Student: How does a nanobody grip a surface of strands and loops where aromatic rings and a methionine lie among polar and acidic groups? The target is Peptidase S1 from Halomonas, possibly just one domain of it.

Target sequence: MVAIQGKQGRHAWMGALVGAGLMLVGVSGAQANDLNWQATPTYGSVSLSSGFMPDPHQVSLSAGGSTQVTSSLGSGCAGYVHGGAPDVDLYYDAGSLPLHIYVESQTDTTLVINAPDGRWYCNDDAIGLDPMVSFPKAQSGMYNIWVGVWGSSDLRSATLNFTEITPR

Starting nanobody: EVKLVESGGGLVQPGGSLRLSCAASGSNVDFFVMGWYRQTPGKQRDLVADIFDSGSTNYGDSVKGRFTISRDNTKNTVYLQMNSLKPEDTAVYYCYGISDDDEPYWGQGTQVTVSS

Predicted structure:
């Protein structure tokens, strides 16, 4: 009974792997979370200068996707996002005020941000609070933003907020 | 249709200089910001520099003091003067611009290689 030729191929790989290393050759092409920051953001770009109005600036979106984000990307990074493109790109011309980026949703969402310094800033809100990332001395530049769903690849409604004042 | 076209990349020895240029084809787009990111295979993207229409500039920590960004708004062109180049500056340099209408534009990238 060899109707499972695909499975036999996998067993041969497992037998040859002797270690996850060999079996993961095809999977090892997935670097630390394949998040495509260059793609056109799914929900658009936002250009803001310090002192912007209205504050908060809000973007409605569907959080989630099929790409799992893990702490290998950075501290607090979690959830399922759409790795093929950012949800939103922010182009921020900073002043002296802090910048806060936060998500409001009926579900447990996560926030994954690549900031102008190239570093990843994340909040998984595992305790059920709305995730927020704060930049007390925000840099001017491009912020690539993904809003994820914790624990599943389901899509959930959310509102992404940008504010320079104390978040509600 | 507006395209960003990079030029000035190439091979240079350590301590050398290059000047990158990025020009928008199409005369009807005003850019809120123009600038450069770079990426080496297997590494995260790295801000090189950008310049806003306000004149505000932002530089990556690793290039501050060595690289200078400028723009000519009348030509929709951004320039990156790269001095004191190091092997770690080897990367693909991507030009980008964001229009006043929040439309993103990316170049295809230009290779800079710093090798002795």
């Amino acid at each position: 009974m060899v109707a499972i030729q695909g499975k036999q191929g996998r067993h041969a790989w497992m037998g040859a792997l002797v270690g996850a290393g060999l079996m993961l050759v095809g999977v090892s092409g997935a670097q630390a979370n394949d998040l495509n920051w260059q793609a056109t953001p799914t929900y658009g770009s936002v250009s803001l200068s310090s002192g912007f109005m209205p504050d908060p600036h809000q973007v409605s979106l569907s959080a989630g996707g099929s790409t799992q984000v893990t702490s290998s990307l950075g501290s607090g990074c979690a959830g399922y996002v759409h790795g093929g493109a950012p949800d939103v790109d922010l182009y921020y011309d900073a002043g002296s005020l802090p910048l806060h980026i936060y998500v409001e949703s009926q579900t447990d969402t996560t926030l994954v941000i690549n900031a102008p310094d190239g570093r990843w800033y994340c909040n998984d809100d595992a305790i059920g609070l709305d995730p927020m990332v704060s930049f007390p001395k925000a840099q001017s530049g491009m912020y690539n933003i993904w809003v994820g769903v914790w624990g599943s690849s389901d899509l959930r409604s959310a509102t992404l907020n940008f504010t320079e004042i104390t978040p509600r | 249709e507006v395209k960003l076209v990079e030029s000035g990349g190439g091979l240079v020895q350590p301590g050398g200089s290059l000047r990158l240029s990025c020009a928008a084809s199409g005369s009807n787009v005003d850019f809120f910001v123009m600038g450069w990111y770079r990426q080496t295979p297997g590494k995260q993207r790295d801000l090189v520099a950008d310049i806003f229409d306000s004149g505000s500039t932002n530089y990556g920590d690793s290039v501050k003091g060595r690289f200078t960004i400028s723009r000519d708004n009348t030509k929709n062109t951004v320039y990156l003067q790269m001095n004191s180049l190091k092997p770690e500056d080897t990367a693909v340099y991507y030009c980008y611009g964001i229009s006043d209408d929040d439309e993103p534009y990316w170049g295809q990238g230009t290779q800079v290689t710093v090798s002795s």

Tutor: It has to cover the greasy parts while giving buried polar groups hydrogen-bond partners. Every structure and binding effect here is a computed estimate, untested by experiment. Numbering runs sequentially along each chain, not by an antibody scheme. Each trial mutates the parent sequence, meaning the best design so far.

Student: F52Y in CDR2 with D102F in CDR3: keep or toss?

Tutor: Toss; predicted binding worsens. In the parent sequence, binder Phe52 rests against target Tyr92, Asp93, Ser140 and Gly141, while binder Asp102 hydrogen-bonds to target Ser47, which phenylalanine's side chain cannot do. The variant has no reliable pose, and either mutation could be responsible.

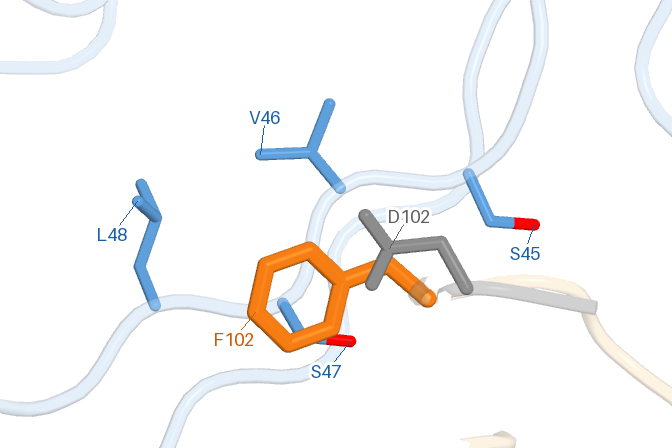
D102F overlaid on the parent pose near target Ser45 to Leu48, with the old side chain gray, the new one orange and target residues blue. In every panel, a dashed line is a polar contact in that particular model; a bond that most other predictions lack is treated as absent in the text.

Student: Does binding survive I98V in CDR3 intact?

Tutor: Yes, and it is predicted to improve, so Val98 joins the parent sequence. Like isoleucine, it packs against target Tyr91. The pose shifts, and binder Leu47 loses contact with target Pro116, as does binder Asp102 with target Ser45. Perhaps the shorter side chain seats more easily.

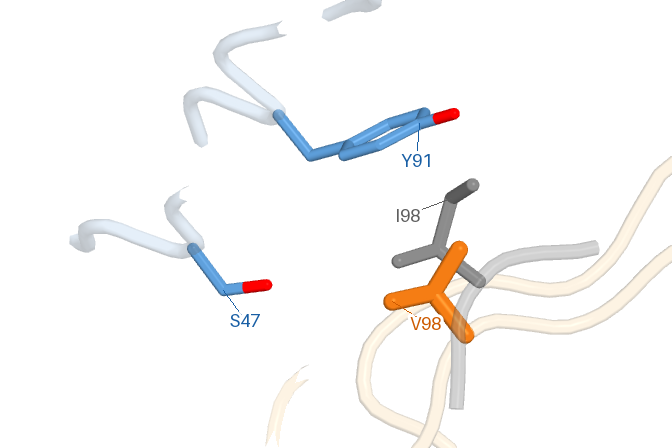
I98V beside target Ser47 and Tyr91.

Student: Does D102K make the association less stable?

Tutor: Yes, far less stable in the prediction, with no dependable pose. Binder Asp102 hydrogen-bonds to both the backbone and side chain of target Ser47. Lysine is longer, positive and unable to accept hydrogen bonds through its side chain, so it probably cannot fill that role.

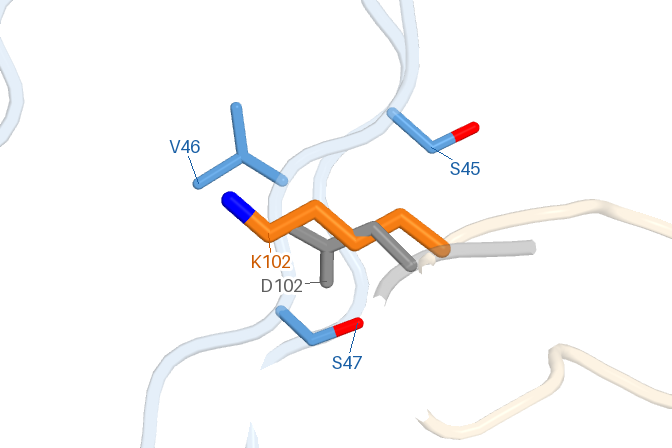
D102K beside target Ser45, Val46 and Ser47.

Student: F32W in CDR1 with S56L in CDR2: keep or toss?

Tutor: Toss; predicted binding is much worse, and the pose is uncertain. Binder Phe32 lies against target Ser47, Leu48, Tyr91 and Asp93, and binder Ser56 hydrogen-bonds to that aspartate. Tryptophan may crowd the site and leucine removes the hydroxyl, but their effects cannot be separated.

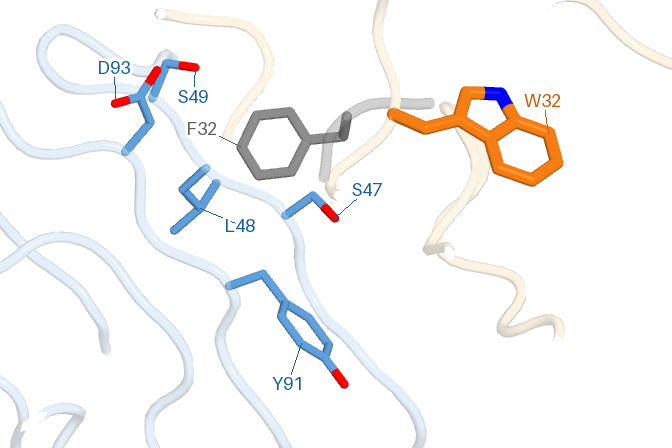
F32W overlaid on the parent pose near target Ser47, Tyr91 and Asp93.

Student: Does binding survive F32L with N58I, in CDR2, intact?

Tutor: No, it is predicted to weaken sharply, with no trustworthy pose. Leucine gives up binder Phe32's flat ring against target Tyr91. Isoleucine puts hydrocarbon where binder Asn58 grazes target Pro116 and Gln139 to Gly141, a mostly polar patch. Either could hurt.

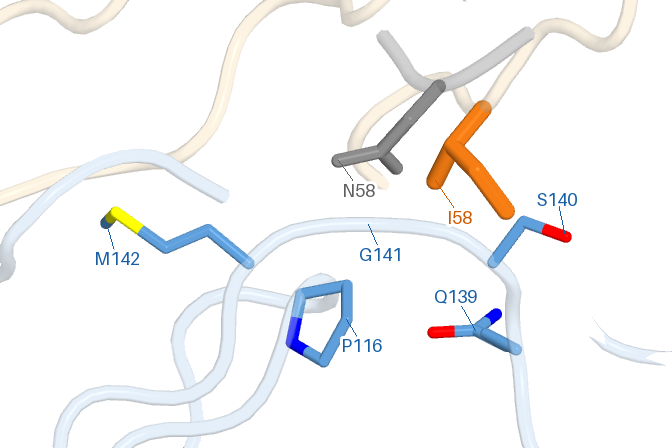
N58I near target Pro116 and Gln139 to Met142.

Student: Do F32S and D53R, in CDR2, destabilize the association?

Tutor: Yes, greatly in the model, which finds no convincing pose. Binder Asp53 sits near the like charge of target Asp93, so arginine looks attractive. But serine strips away binder Phe32's packing surface, which could mask any benefit.

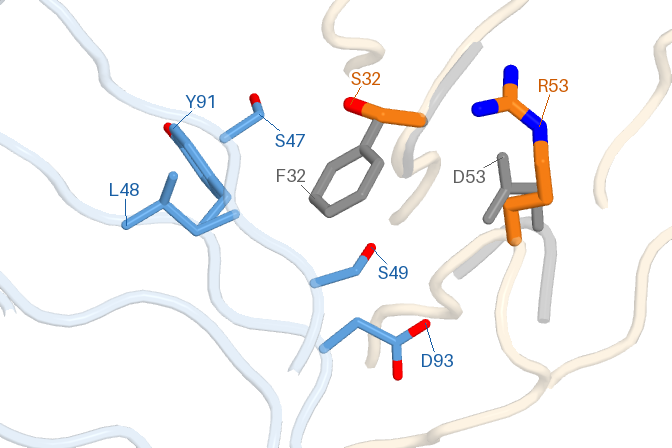
F32S and D53R overlaid on the parent pose near target Ser47, Tyr91 and Asp93.

Student: F52N with S56G: keep or toss?

Tutor: Toss; expected binding falls steeply, and no pose is credible. The binder gives up both the Phe52 ring and the Ser56 hydroxyl, each of which meets target Asp93. That patch probably loses packing and hydrogen bonding together.

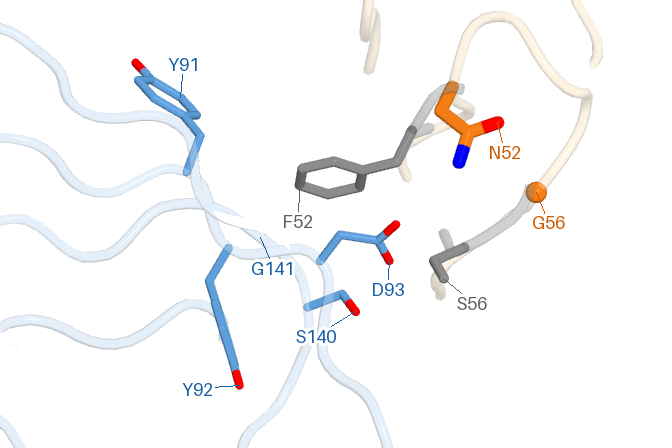
F52N and S56G near target Tyr92, Asp93, Ser140 and Gly141.

Student: Does binding survive S56T with S99T, in CDR3, intact?

Tutor: Yes, and modelled binding improves; both carry forward. Binder Thr56 keeps the hydrogen bond to target Asp93, while binder Thr99 loses serine's glancing contact with target Ser47. As the pose shifts, binder Arg45 hydrogen-bonds to target Ala115's backbone and packs on target Met142, and binder Asn58 meets target Gln139. Neither mutation earns the credit alone.

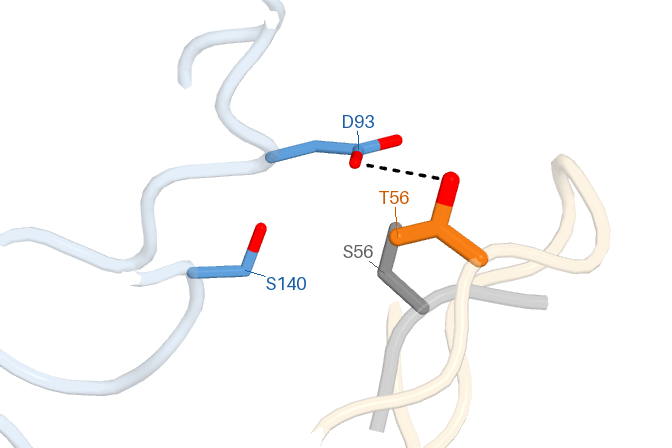
S56T beside target Asp93 and Ser140.

Student: Do F52H and N58I make the association less stable?

Tutor: Yes, it is computed to be much less stable, without a settled pose. Histidine makes the binder's ring at 52 smaller and more polar. Isoleucine cannot make binder Asn58's hydrogen bonds to target Gln139 and the Ser140 backbone. Both are plausible causes.

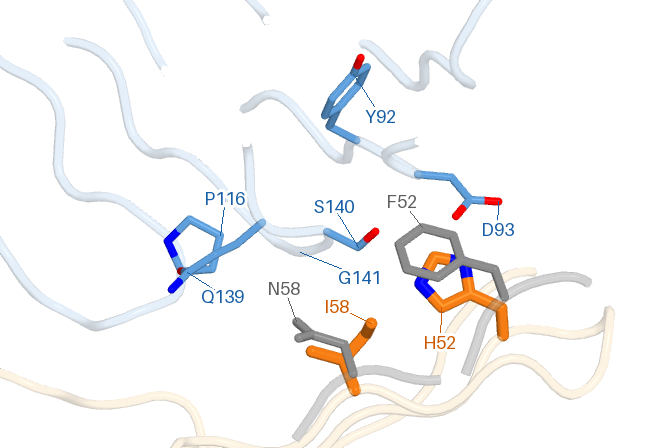
N58I and F52H near target Tyr92, Asp93, Gln139 and Ser140.

Student: V98F: keep or toss?

Tutor: Toss; predicted binding worsens greatly. Binder Phe98 still meets target Tyr91 and also reaches target Ser45, Val46 and Ser47, but the pose moves and binder Arg45 comes off target Met142. Since valine also beats isoleucine, I infer that bulk here disturbs the wider fit.

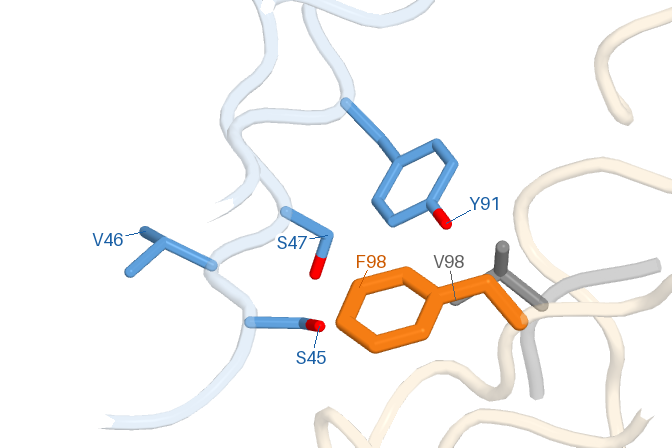
V98F beside target Ser45 to Ser47 and Tyr91.

Student: Does binding survive V29S in CDR1 with T57I in CDR2 intact?

Tutor: Yes, and the prediction improves, so both enter the parent sequence. Neither position touches the target steadily, before or after, and binder Asn58 loses its hold on target Gln139. The contacts don't explain this gain.

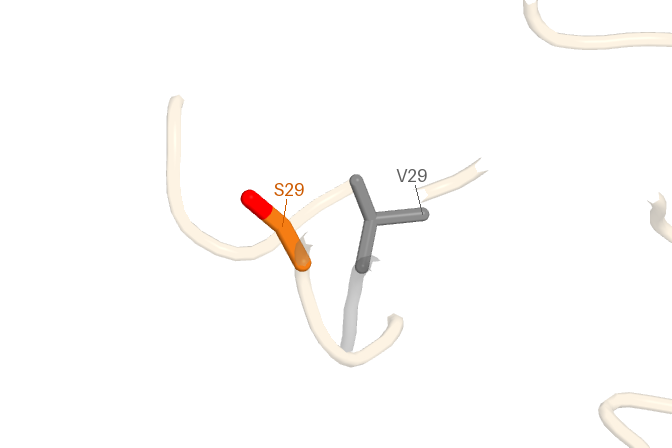
V29S, with no target residue close enough to draw.

Student: Do S54H, in CDR2, and D102S destabilize the association?

Tutor: Yes, it is predicted to become less stable. Binder Ser102 preserves aspartate's hydrogen bonds to target Ser47, whereas binder His54 loses serine's bond to target Asp93. That points toward position 54, though losing the charge at 102 might also matter.

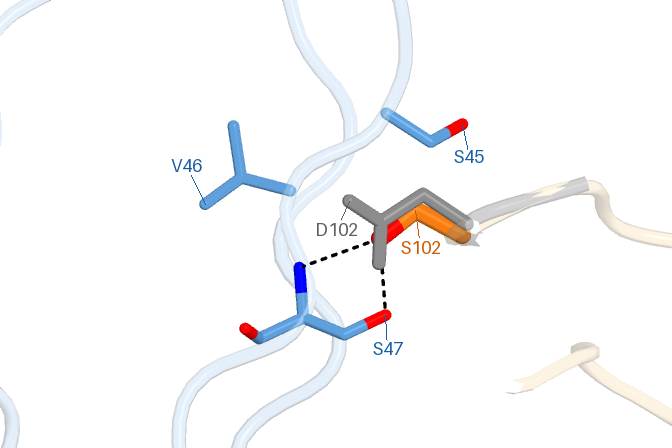
D102S beside target Ser45, Val46 and Ser47.

Student: F52R: keep or toss?

Tutor: Toss; modelled binding is far worse. Binder Arg52 hydrogen-bonds to target Tyr92's backbone and lies against target Asp93, but loses the ring's packing on target Tyr92 and Ser140. In the shifted pose, binder Asn58 and Asp102 gain bonds to target Ser140 and Ser45, respectively. However, binder Ser54 and Thr56 release target Asp93, and binder Asp102 releases target Ser47's backbone. The new bonds apparently cannot repay those losses.

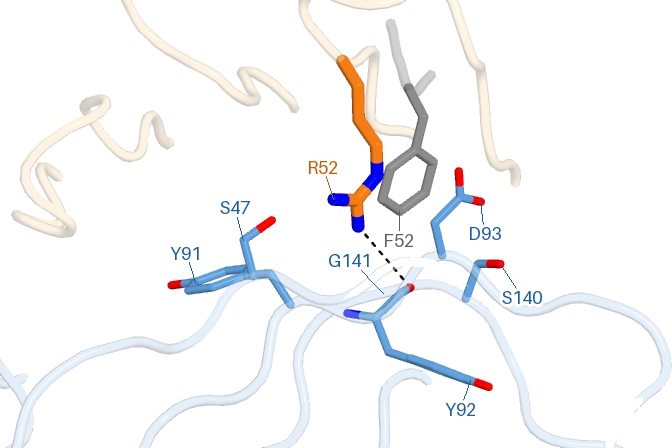
F52R near target Tyr92, Asp93, Ser140 and Gly141.

Student: Does binding survive P104A in CDR3 intact?

Tutor: Yes, and it is expected to improve, so Ala104 stays. It retains proline's contact with target Tyr91 but drops that with target Ser45, while binder Gln44 gains a hydrogen bond to target Trp120. A smaller, less constrained residue may let the binder settle better.

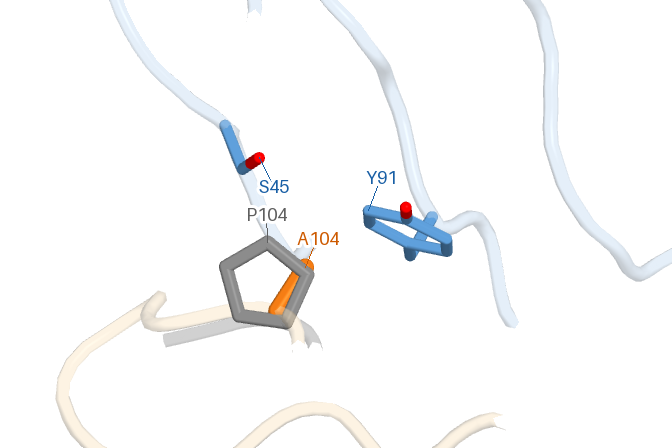
P104A beside target Ser45 and Tyr91.

Student: Do D50E and N58G, both in CDR2, make the association less stable?

Tutor: No, predicted stability rises, and both are kept. Binder Asp50 only brushes target Gly141, whereas the longer glutamate hydrogen-bonds to its backbone. Binder Gly58 gives up asparagine's packing on target Ser140. The added reach may help, but neither mutation is isolated.

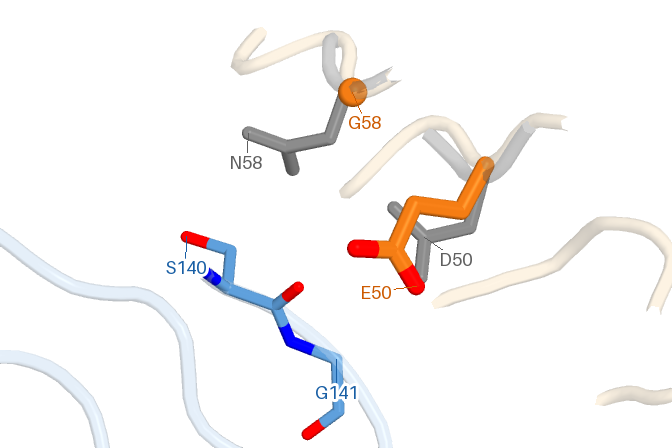
D50E and N58G beside target Ser140 and Gly141.

Student: Which design is best overall?

Tutor: That one, carrying V29S, D50E, S56T, T57I, N58G, I98V, S99T and P104A. Its predicted binding is far better than the starting design's, and its interface is modelled with confidence.

Final sequence: EVKLVESGGGLVQPGGSLRLSCAASGSNSDFFVMGWYRQTPGKQRDLVAEIFDSGTIGYGDSVKGRFTISRDNTKNTVYLQMNSLKPEDTAVYYCYGVTDDDEAYWGQGTQVTVSS

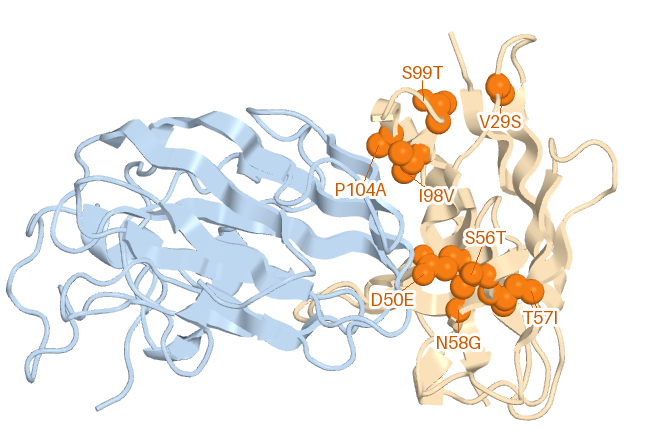
The final complex, with the target pale blue, the binder pale orange and side chains that differ from the start as orange spheres.

Student: So what does this target want from a binder?

Tutor: The predictions favor compact side chains at binder 98 and 104, valine and alanine, against target Tyr91, alongside binder Phe32 and Tyr96. They favor phenylalanine at binder 52, with the small hydroxyl residues Ser54 and Thr56 bonding to target Asp93. Binder Asp102 suits target Ser47, and binder Glu50, accompanied by Gly58, reaches target Gly141's backbone.

The framework carries much of the remaining interface, although no trial mutates it. Binder Tyr37, Arg45 and Trp106 cover target Met142, with the latter pair also on target Trp37. Binder Arg45 hydrogen-bonds to target Asn114 and Asn144, and binder Leu47 meets target Pro116.

The predictions disfavor a large ring at binder 98, lysine at 102 and arginine at 52. Replacing binder Phe32, placing isoleucine at 58 or removing the hydroxyl at 54 or 56 also looks risky, though that evidence comes only from paired mutations.